Scientist: The target is the CRISPR-associated endoribonuclease Cas2: MEHLYIVSYDIRNQRRWRRLFKTMHGFGCWLQLSVFQCRLDRIRIIKMEAAINEIVNHAEDHVLILDLGPAENVKPKVSSIGKTFDPILRQAVIV

The starting design is a 65-residue minibinder: DVYRQVASMDSPAKTLVIEISVNERGEVRIVVELIERKDGRVRVRRAVATKIEGLFRAIRAVVEN

Predicted complex (target, then binder):
């Protein structure tokens, strides 16, 4: 049985951030910034946690995984306004 | 707003909403809301951030109290 997970991360080093960003595409779909939506069974969530742990610096990086429950019971909806900024790779903070 | 994105994930037990907006001055507003339903009771938690770097903390705040 697959569950839907939301993964959010705060990585303090740009190289590790890019490594984690690339790795996360192997487990789920990018939503925005440092947030992914992952539909995973029990084996794959354990593999994802192991892959994250190999990349992060446990002293300063943070990863949050929210379990939303069985994926067939979750109704995701995304809407956005803004040309050619889907996804938002931190470009929204350029001032 | 020159940019606005809303993502919601709605399930029987939980609703998570993440809204990110940027106005014409480039000012960022992030609103995260988590609604939890258990045994006929509803608990609503909401957090706001004004910087992109605050997104993780806003999500953590609604998830972990």
């Amino acid at each position: 049985m697959e569950h839907l997970y939301i993964v959010s991360y705060d990585i303090r080093n740009q190289r590790r951030w890019r490594r984690l960003f690339k790795t996360m595409h192997g487990f789920g779909c990018w939503l925005q910034l440092s947030v992914f939506q992952c539909r995973l069974d029990r084996i794959r969530i354990i593999k994802m946690e192991a892959a994250i742990n190999e990349i992060v610096n446990h002293a300063e990086d943070h990863v949050l995984i929210l379990d939303l429950g069985p994926a067939e019971n979750v109704k995701p909806k995304v809407s956005s306004i803004g040309k050619t900024f889907d996804p938002i790779l931190r470009q929204a903070v350029i001032v | 707003d020159v940019y606005r994105q809303v993502a919601s994930m709605d399930s029987p037990a939980k609703t998570l909403v993440i809204e990110i907006s940027v106005n014409e001055r480039g000012e960022v507003r992030i609103v995260v809301e988590l609604i939890e339903r258990k045994d006929g009771r509803v608990r609503v938690r909401r957090a706001v951030a004004t910087k992109i770097e605050g997104l993780f903390r806003a999500i953590r705040a609604v998830v972990e109290n």

Where do they meet?

Colleague: Mostly on the target's β-sheet. The binder's first strand pairs with its edge, with Arg4, Val6, Ser8 and Asp10 making backbone hydrogen bonds to target Ile81, Ser79, Lys77 and Lys75. The binder's second strand and helix cover a largely hydrophobic surface that includes target Ile6, Leu33, Val35, Leu64, Leu66 and Leu68. All structures and binding effects here are computed predictions, not measurements. Each step is compared with the best design so far, the reference.

Scientist: Does R60F strengthen predicted binding?

Colleague: Yes, it does. In the binder's helix, Arg60 only grazes target His62 and Leu64, and Phe60 only grazes Leu64, so the local contacts don't explain the gain. Elsewhere, binder Tyr3 gains contact with target Thr84, and binder Gln5 forms a hydrogen bond to target Gln32. This becomes the reference.

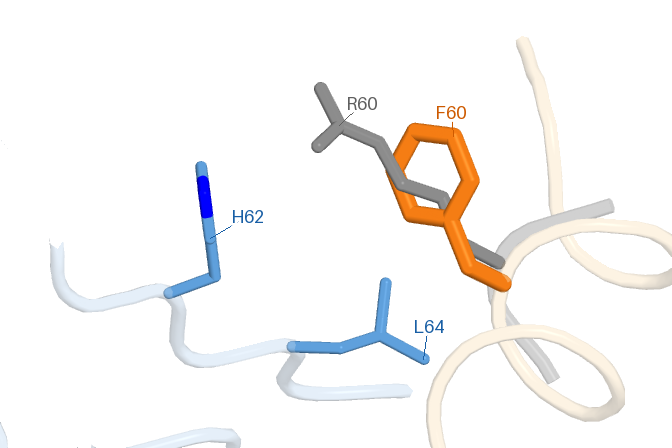
R60F is shown near target His62 and Leu64, with the old side chain gray, the new one orange and target residues blue. Throughout, dashed lines are the polar contacts of just the one model drawn; only those that persist from model to model count as bonds in the text.

Scientist: Tell me whether the variant with R4M and V6I gains or loses affinity.

Colleague: It loses a great deal of predicted affinity. Binder Arg4 and Val6 pair with target Ile81 and Ser79, but the variant cannot be placed reliably. Both new residues could in principle make the same backbone bonds, so the cause is unclear.

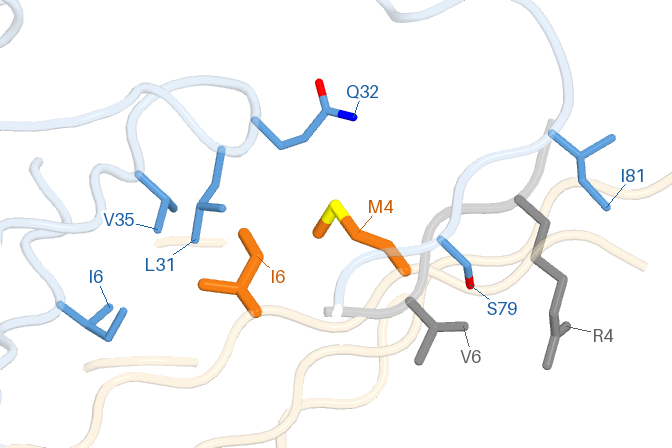
R4M and V6I are laid onto the earlier design's pose, near target Leu31, Gln32, Ser79 and Ile81.

Scientist: Does binding survive Y3A and A7Q intact?

Colleague: No, it is predicted to weaken sharply. Binder Tyr3 rests against the target's Lys83, Thr84 and Phe85 loop, while binder Ala7 just brushes target Lys77 and Val78. The variant has no dependable binding geometry. Losing the aromatic ring is a plausible cause, though A7Q may contribute.

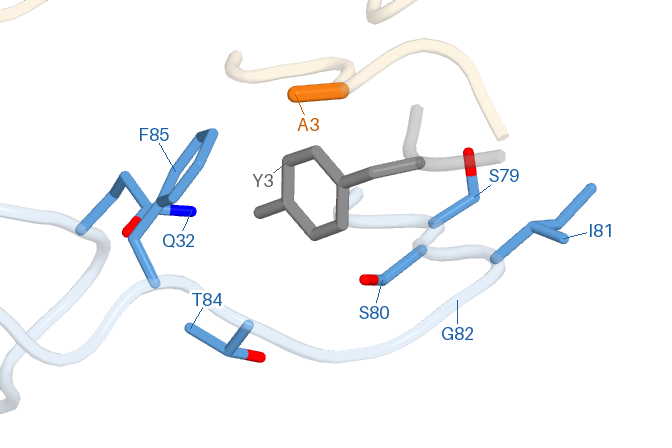
Y3A is laid onto the earlier design's pose, near target Ile81, Thr84 and Phe85.

Scientist: Does K14M strengthen binding?

Colleague: No, modelled binding gets weaker. Lys14, on the binder's second strand, hydrogen-bonds to the backbone of target Asp67 and touches Leu68. Methionine touches target Leu66 and Leu68 but gives up that bond, and binder Tyr3 loses target Thr84. The polar link seems worth more than the added packing.

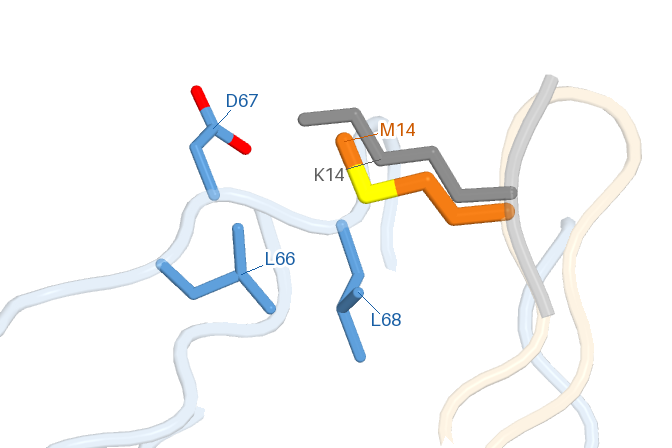
K14M is shown with target Leu66, Asp67 and Leu68.

Scientist: Do M9W and F60R together gain or lose affinity?

Colleague: They bring a large predicted gain. Met9, on the binder's first strand, contacts target Ile6, Leu68 and Pro76. Tryptophan keeps these, adds target Leu4, Leu31 and Val74, and hydrogen-bonds to Gln37. Its broad ring probably fills this hydrophobic pocket better while offering an NH to a polar neighbor. Binder Arg60 lies against target Leu64, and binder Gln5 loses its packing with target Gln32.

Because F60R undoes the earlier mutation, this new reference differs from the start only by M9W, so tryptophan earns the credit for the gain over the start.

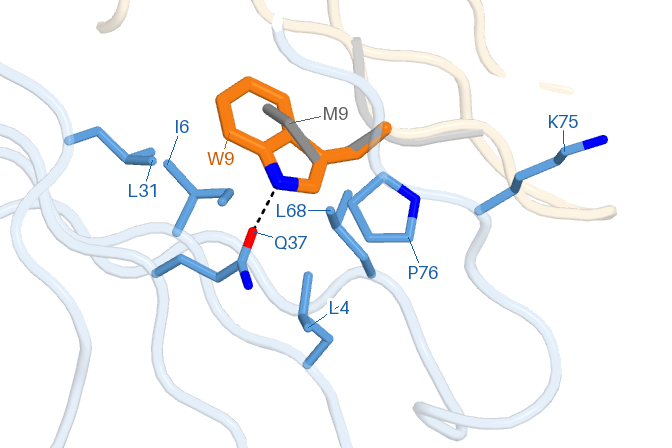
M9W is shown among target Leu4, Ile6, Leu31, Gln37, Leu68 and Pro76.

Scientist: Does binding survive P12E, L16F and V22T intact?

Colleague: Yes, and it is predicted to improve. On the binder's second strand, Leu16 touches target Ile6, and Phe16 also reaches Leu66. Glu12 gives up the binder loop's contact with target Asn73, and Thr22 only skims target Phe85, where valine packed. Binder Ile20 picks up Phe85, binder Gln5 hydrogen-bonds to target Ser80, and binder Lys14 leaves target Leu68. Wider coverage by Phe16 may help, but no mutation is isolated. All three enter the reference.

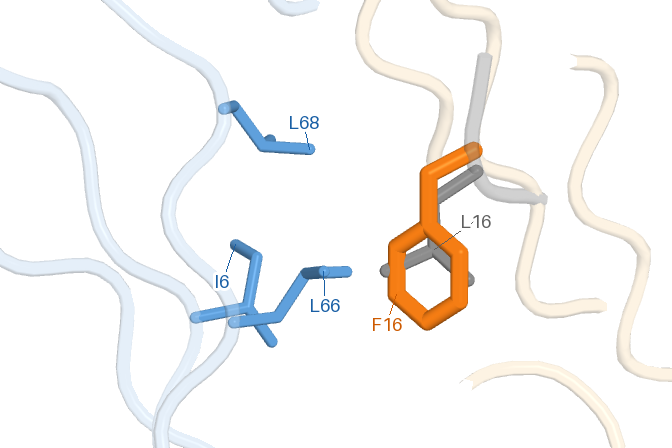
L16F is shown with target Ile6, Leu66 and Leu68.

Scientist: Do R4M and L55F strengthen binding?

Colleague: No, predicted binding gets far weaker. Binder Arg4 pairs with target Ile81, and Leu55 in the binder's helix sits on target Leu33 and Val35. No trustworthy complex emerges for the variant. Phenylalanine might crowd that patch, but R4M has now appeared in two heavy losses, never alone.

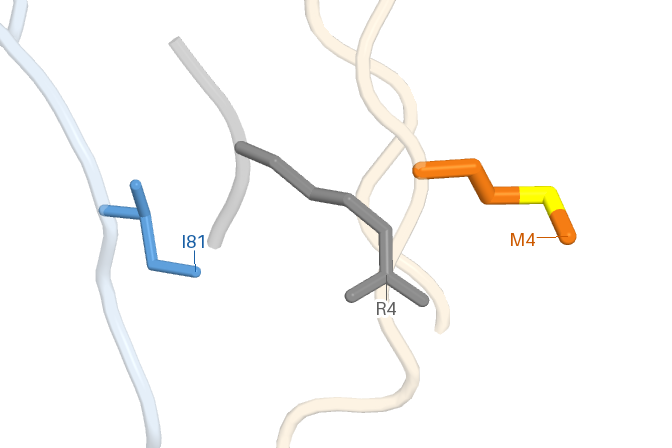
R4M is laid onto the earlier design's pose beside target Ile81.

Scientist: Tell me whether the variant with Y3F, K14M and L55Q gains or loses affinity.

Colleague: It is expected to lose heavily. The original residues meet the target's Lys83 to Phe85 loop, its Asp67 backbone, and its Leu33 and Val35, respectively. The new contacts are too uncertain to read. K14M is already unfavorable alone, and a polar glutamine on a hydrophobic patch may add to the cost.

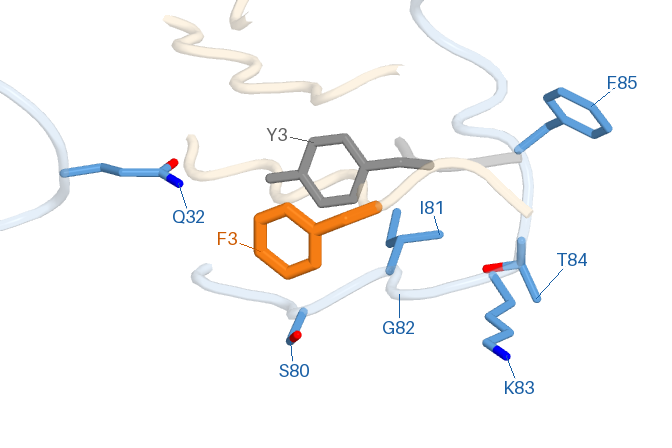
Y3F is shown near target Lys83, Thr84 and Phe85.

Scientist: Does binding survive F16M, I18L and I20E intact?

Colleague: No, computed binding weakens greatly. Along the binder's second strand, Phe16 covers target Ile6 and Leu66, Ile18 lightly touches target Val35, and Ile20 meets target Phe85. The variant's placement is unresolved. A charged glutamate on this nonpolar face is a likely problem, though the mutations cannot be separated.

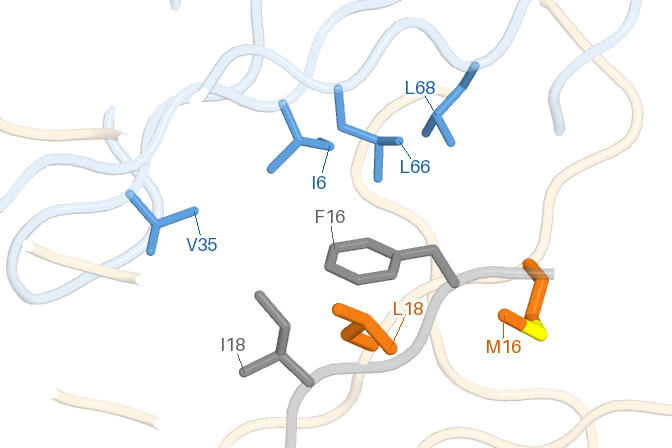
F16M and I18L are laid onto the earlier design's pose, near target Ile6, Val35, Leu66 and Leu68.

Scientist: Do Y3W, F56V and V63A strengthen binding?

Colleague: No, it is predicted to be much weaker. Phe56 in the binder's helix spans target Ser8 to Asp10 and His62 to Leu64, while valine reaches only the first stretch. Binder Ala63 loses target Leu64 and scarcely reaches Leu66. Binder Trp3 keeps target Lys83 but trades Thr84 and Phe85 for Gly82, and binder Ile20 and Ile52 also leave Phe85. Thinner packing in several places probably adds up.

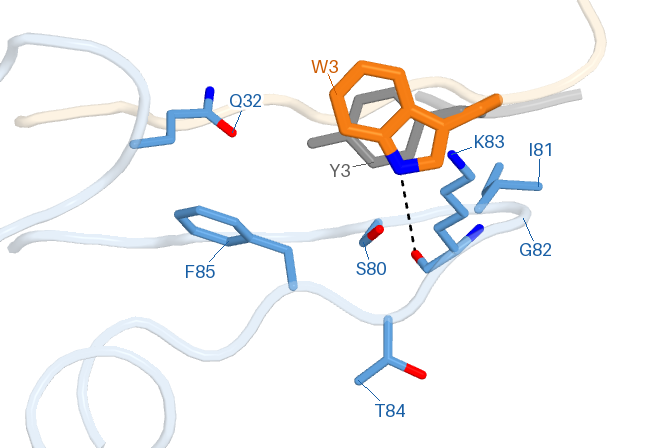
Y3W is shown near target Gly82, Lys83, Thr84 and Phe85.

Scientist: With Y3S and V28T, is affinity gained or lost?

Colleague: Predicted affinity is lost. Binder Ser3 only brushes target Ile81 and Thr84, where tyrosine lay along the loop. On the binder's third strand, Thr28 loses valine's faint contact with target Phe85. Both mutations remove nonpolar surface near that loop, which may explain the decline.

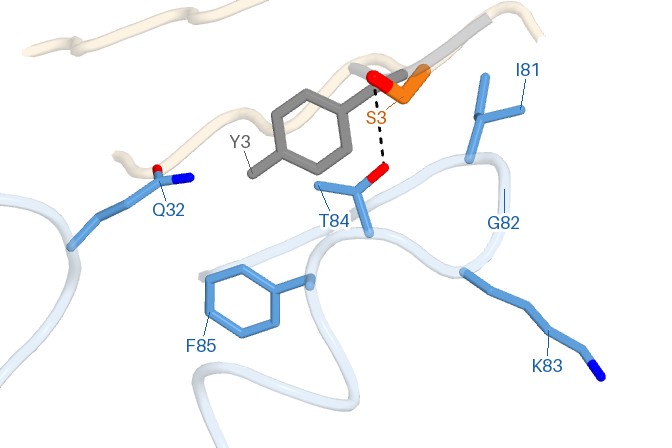
Y3S is shown near target Ile81, Lys83, Thr84 and Phe85.

Scientist: Does binding survive V6A and F16D intact?

Colleague: No, it weakens severely in the prediction. Binder Val6 pairs with target Ser79, and binder Phe16 covers target Ile6 and Leu66. The variant finds no convincing position. Aspartate would put a charge against those hydrophobic residues, and alanine favors strands less than valine, so either could contribute.

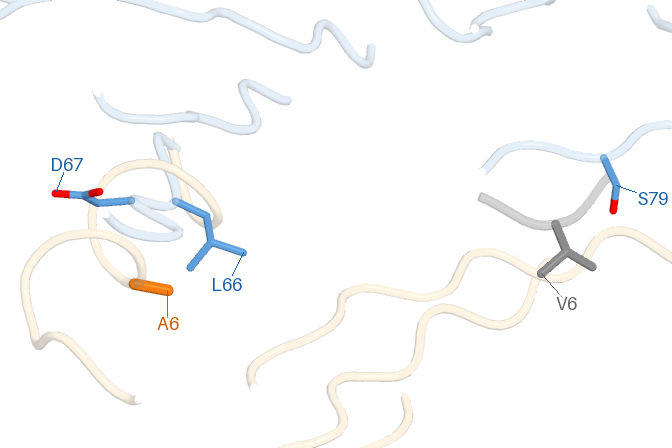
V6A is laid onto the earlier design's pose, with target Leu66, Asp67 and Ser79.

Scientist: Do V6I and F56R strengthen binding?

Colleague: No, modelled binding gets far weaker. Binder Ile6 keeps the backbone bond to target Ser79. Binder Arg56 still meets target Ser8 to Asp10 and His62, but loses Val63 and Leu64. Contacts with target Thr84 and Phe85 also thin out. Arginine seems a poor substitute for the ring, although V6I also appears in an earlier large loss.

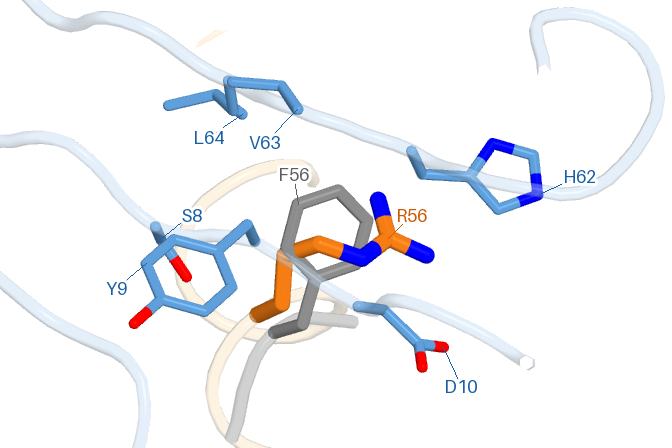
F56R is shown with target Ser8 to Asp10 and His62 to Leu64.

Scientist: Tell me whether the variant with Q5S, S8W and W9Y gains or loses affinity.

Colleague: It loses predicted affinity. Binder Tyr9 keeps most of the pocket and the bond to target Gln37, but misses Leu31. Binder Ser5 still bonds to target Gln32, yet loses the Ser80 hydrogen bond and Val78 contact. Binder Trp8 keeps its backbone pairing and adds packing against target Lys77, apparently without making up the difference.

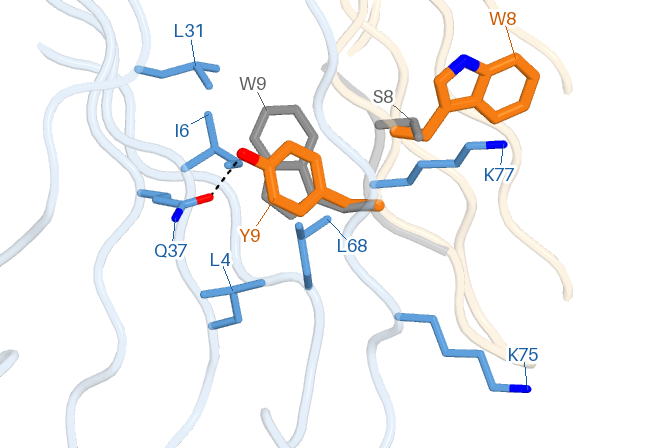
W9Y and S8W are shown with target Leu4, Ile6, Leu31, Gln37 and Lys77.

Scientist: Does binding survive V6R and I52P intact?

Colleague: Yes, predicted binding stays about the same. Binder Arg6 preserves the bond to target Ser79, as a backbone interaction allows. In the binder's helix, Pro52 keeps target Leu33 but loses Phe85. Proline often disrupts helices, yet this pair is tolerated. The reference is unchanged.

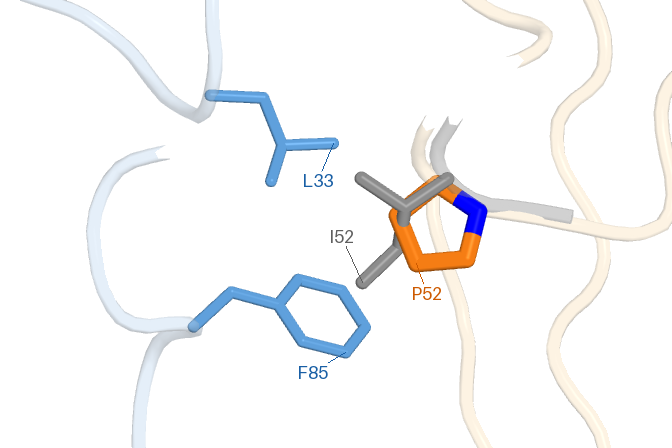
I52P is shown with target Leu33 and Phe85.

Scientist: Does F56T strengthen binding?

Colleague: No, it is expected to weaken. Binder Thr56 hydrogen-bonds to target Ser8 and the Tyr9 backbone, but loses the ring's contacts with Asp10 and His62 to Leu64. Binder Glu64 also leaves target Leu64, while binder Thr22 gains target Phe85. This single mutation suggests that new hydrogen bonds don't repay the loss of broad aromatic packing here.

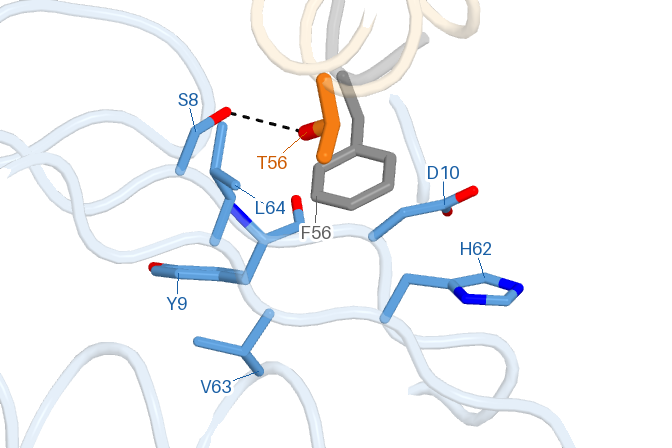
F56T is shown with target Ser8 to Asp10 and His62 to Leu64.

Scientist: Does the V63T variant gain or lose affinity?

Colleague: Neither; predicted affinity is essentially unchanged. Binder Val63 touches target Leu64 and Leu66, while threonine keeps only Leu66, and binder Glu64 loses target Leu64 too. Threonine's similar branched shape probably suffices. The reference keeps valine.

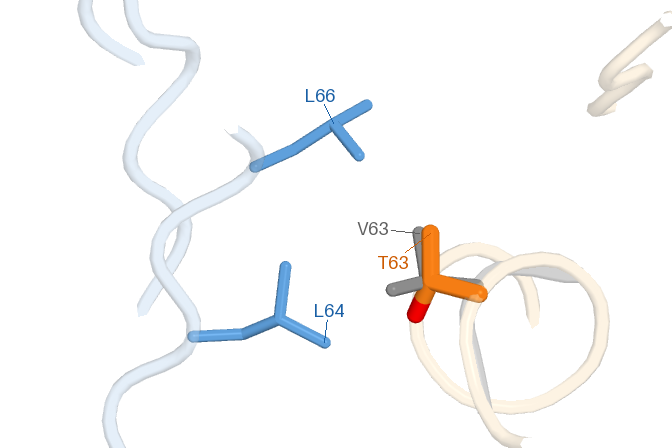
V63T is shown with target Leu64 and Leu66.

Scientist: Does binding survive W9D and F56N intact?

Colleague: No, predicted binding falls steeply. Binder Trp9 fills the pocket around target Ile6 and Leu68, and binder Phe56 bridges the target strands carrying Ser8 and Leu64. The variant cannot be positioned with confidence. Small charged or polar replacements probably strip both patches of their packing.

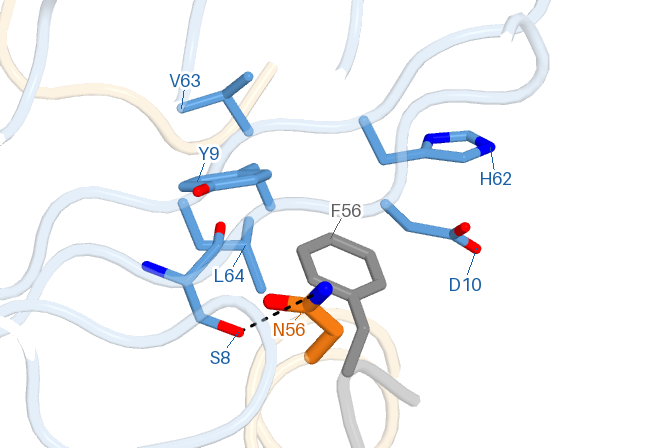
F56N is shown with target Ser8 to Asp10 and His62 to Leu64.

Scientist: Which design is best overall?

Colleague: The one carrying M9W, P12E, L16F and V22T: DVYRQVASWDSEAKTFVIEISTNERGEVRIVVELIERKDGRVRVRRAVATKIEGLFRAIRAVVEN

It is predicted to bind far better than the start, and its interface is modelled with confidence.

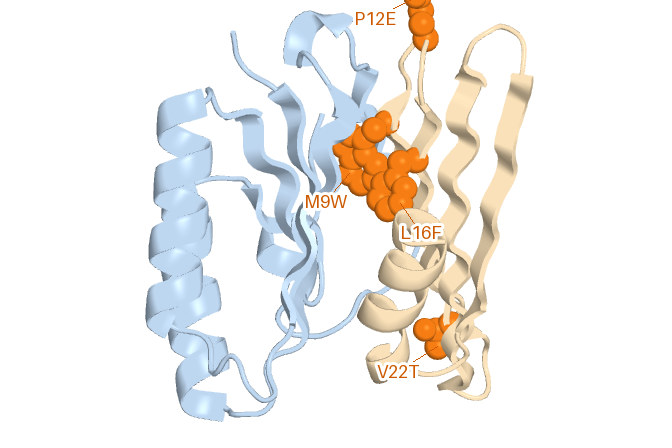
The final complex is shown with the target pale blue, the binder pale orange and side chains that differ from the start as orange spheres.

Scientist: What does this target want from a binder?

Colleague: The predictions favor a strand that pairs with the target's sheet edge through binder positions 4, 6, 8 and 10, supported by large aromatic side chains. The clearest cases are binder Trp9, which fills a hydrophobic pocket and bonds to target Gln37, and binder Phe56, which spans neighboring target strands. They also favor lysine over methionine at binder position 14, beside the target's Asp67 backbone.

With less certainty, since the evidence comes from combined mutations, they favor binder Tyr3 against the target's Lys83 to Phe85 loop, and hydrophobic residues such as Phe16, Ile20 and Leu55 on the binder's contact face. Binder positions 52 and 63 allow some variation, while position 6 gives mixed results. The changes to avoid are shrinking the aromatic anchors and putting charged or polar groups in the middle of the hydrophobic face, and replacing binder Arg4 deserves caution.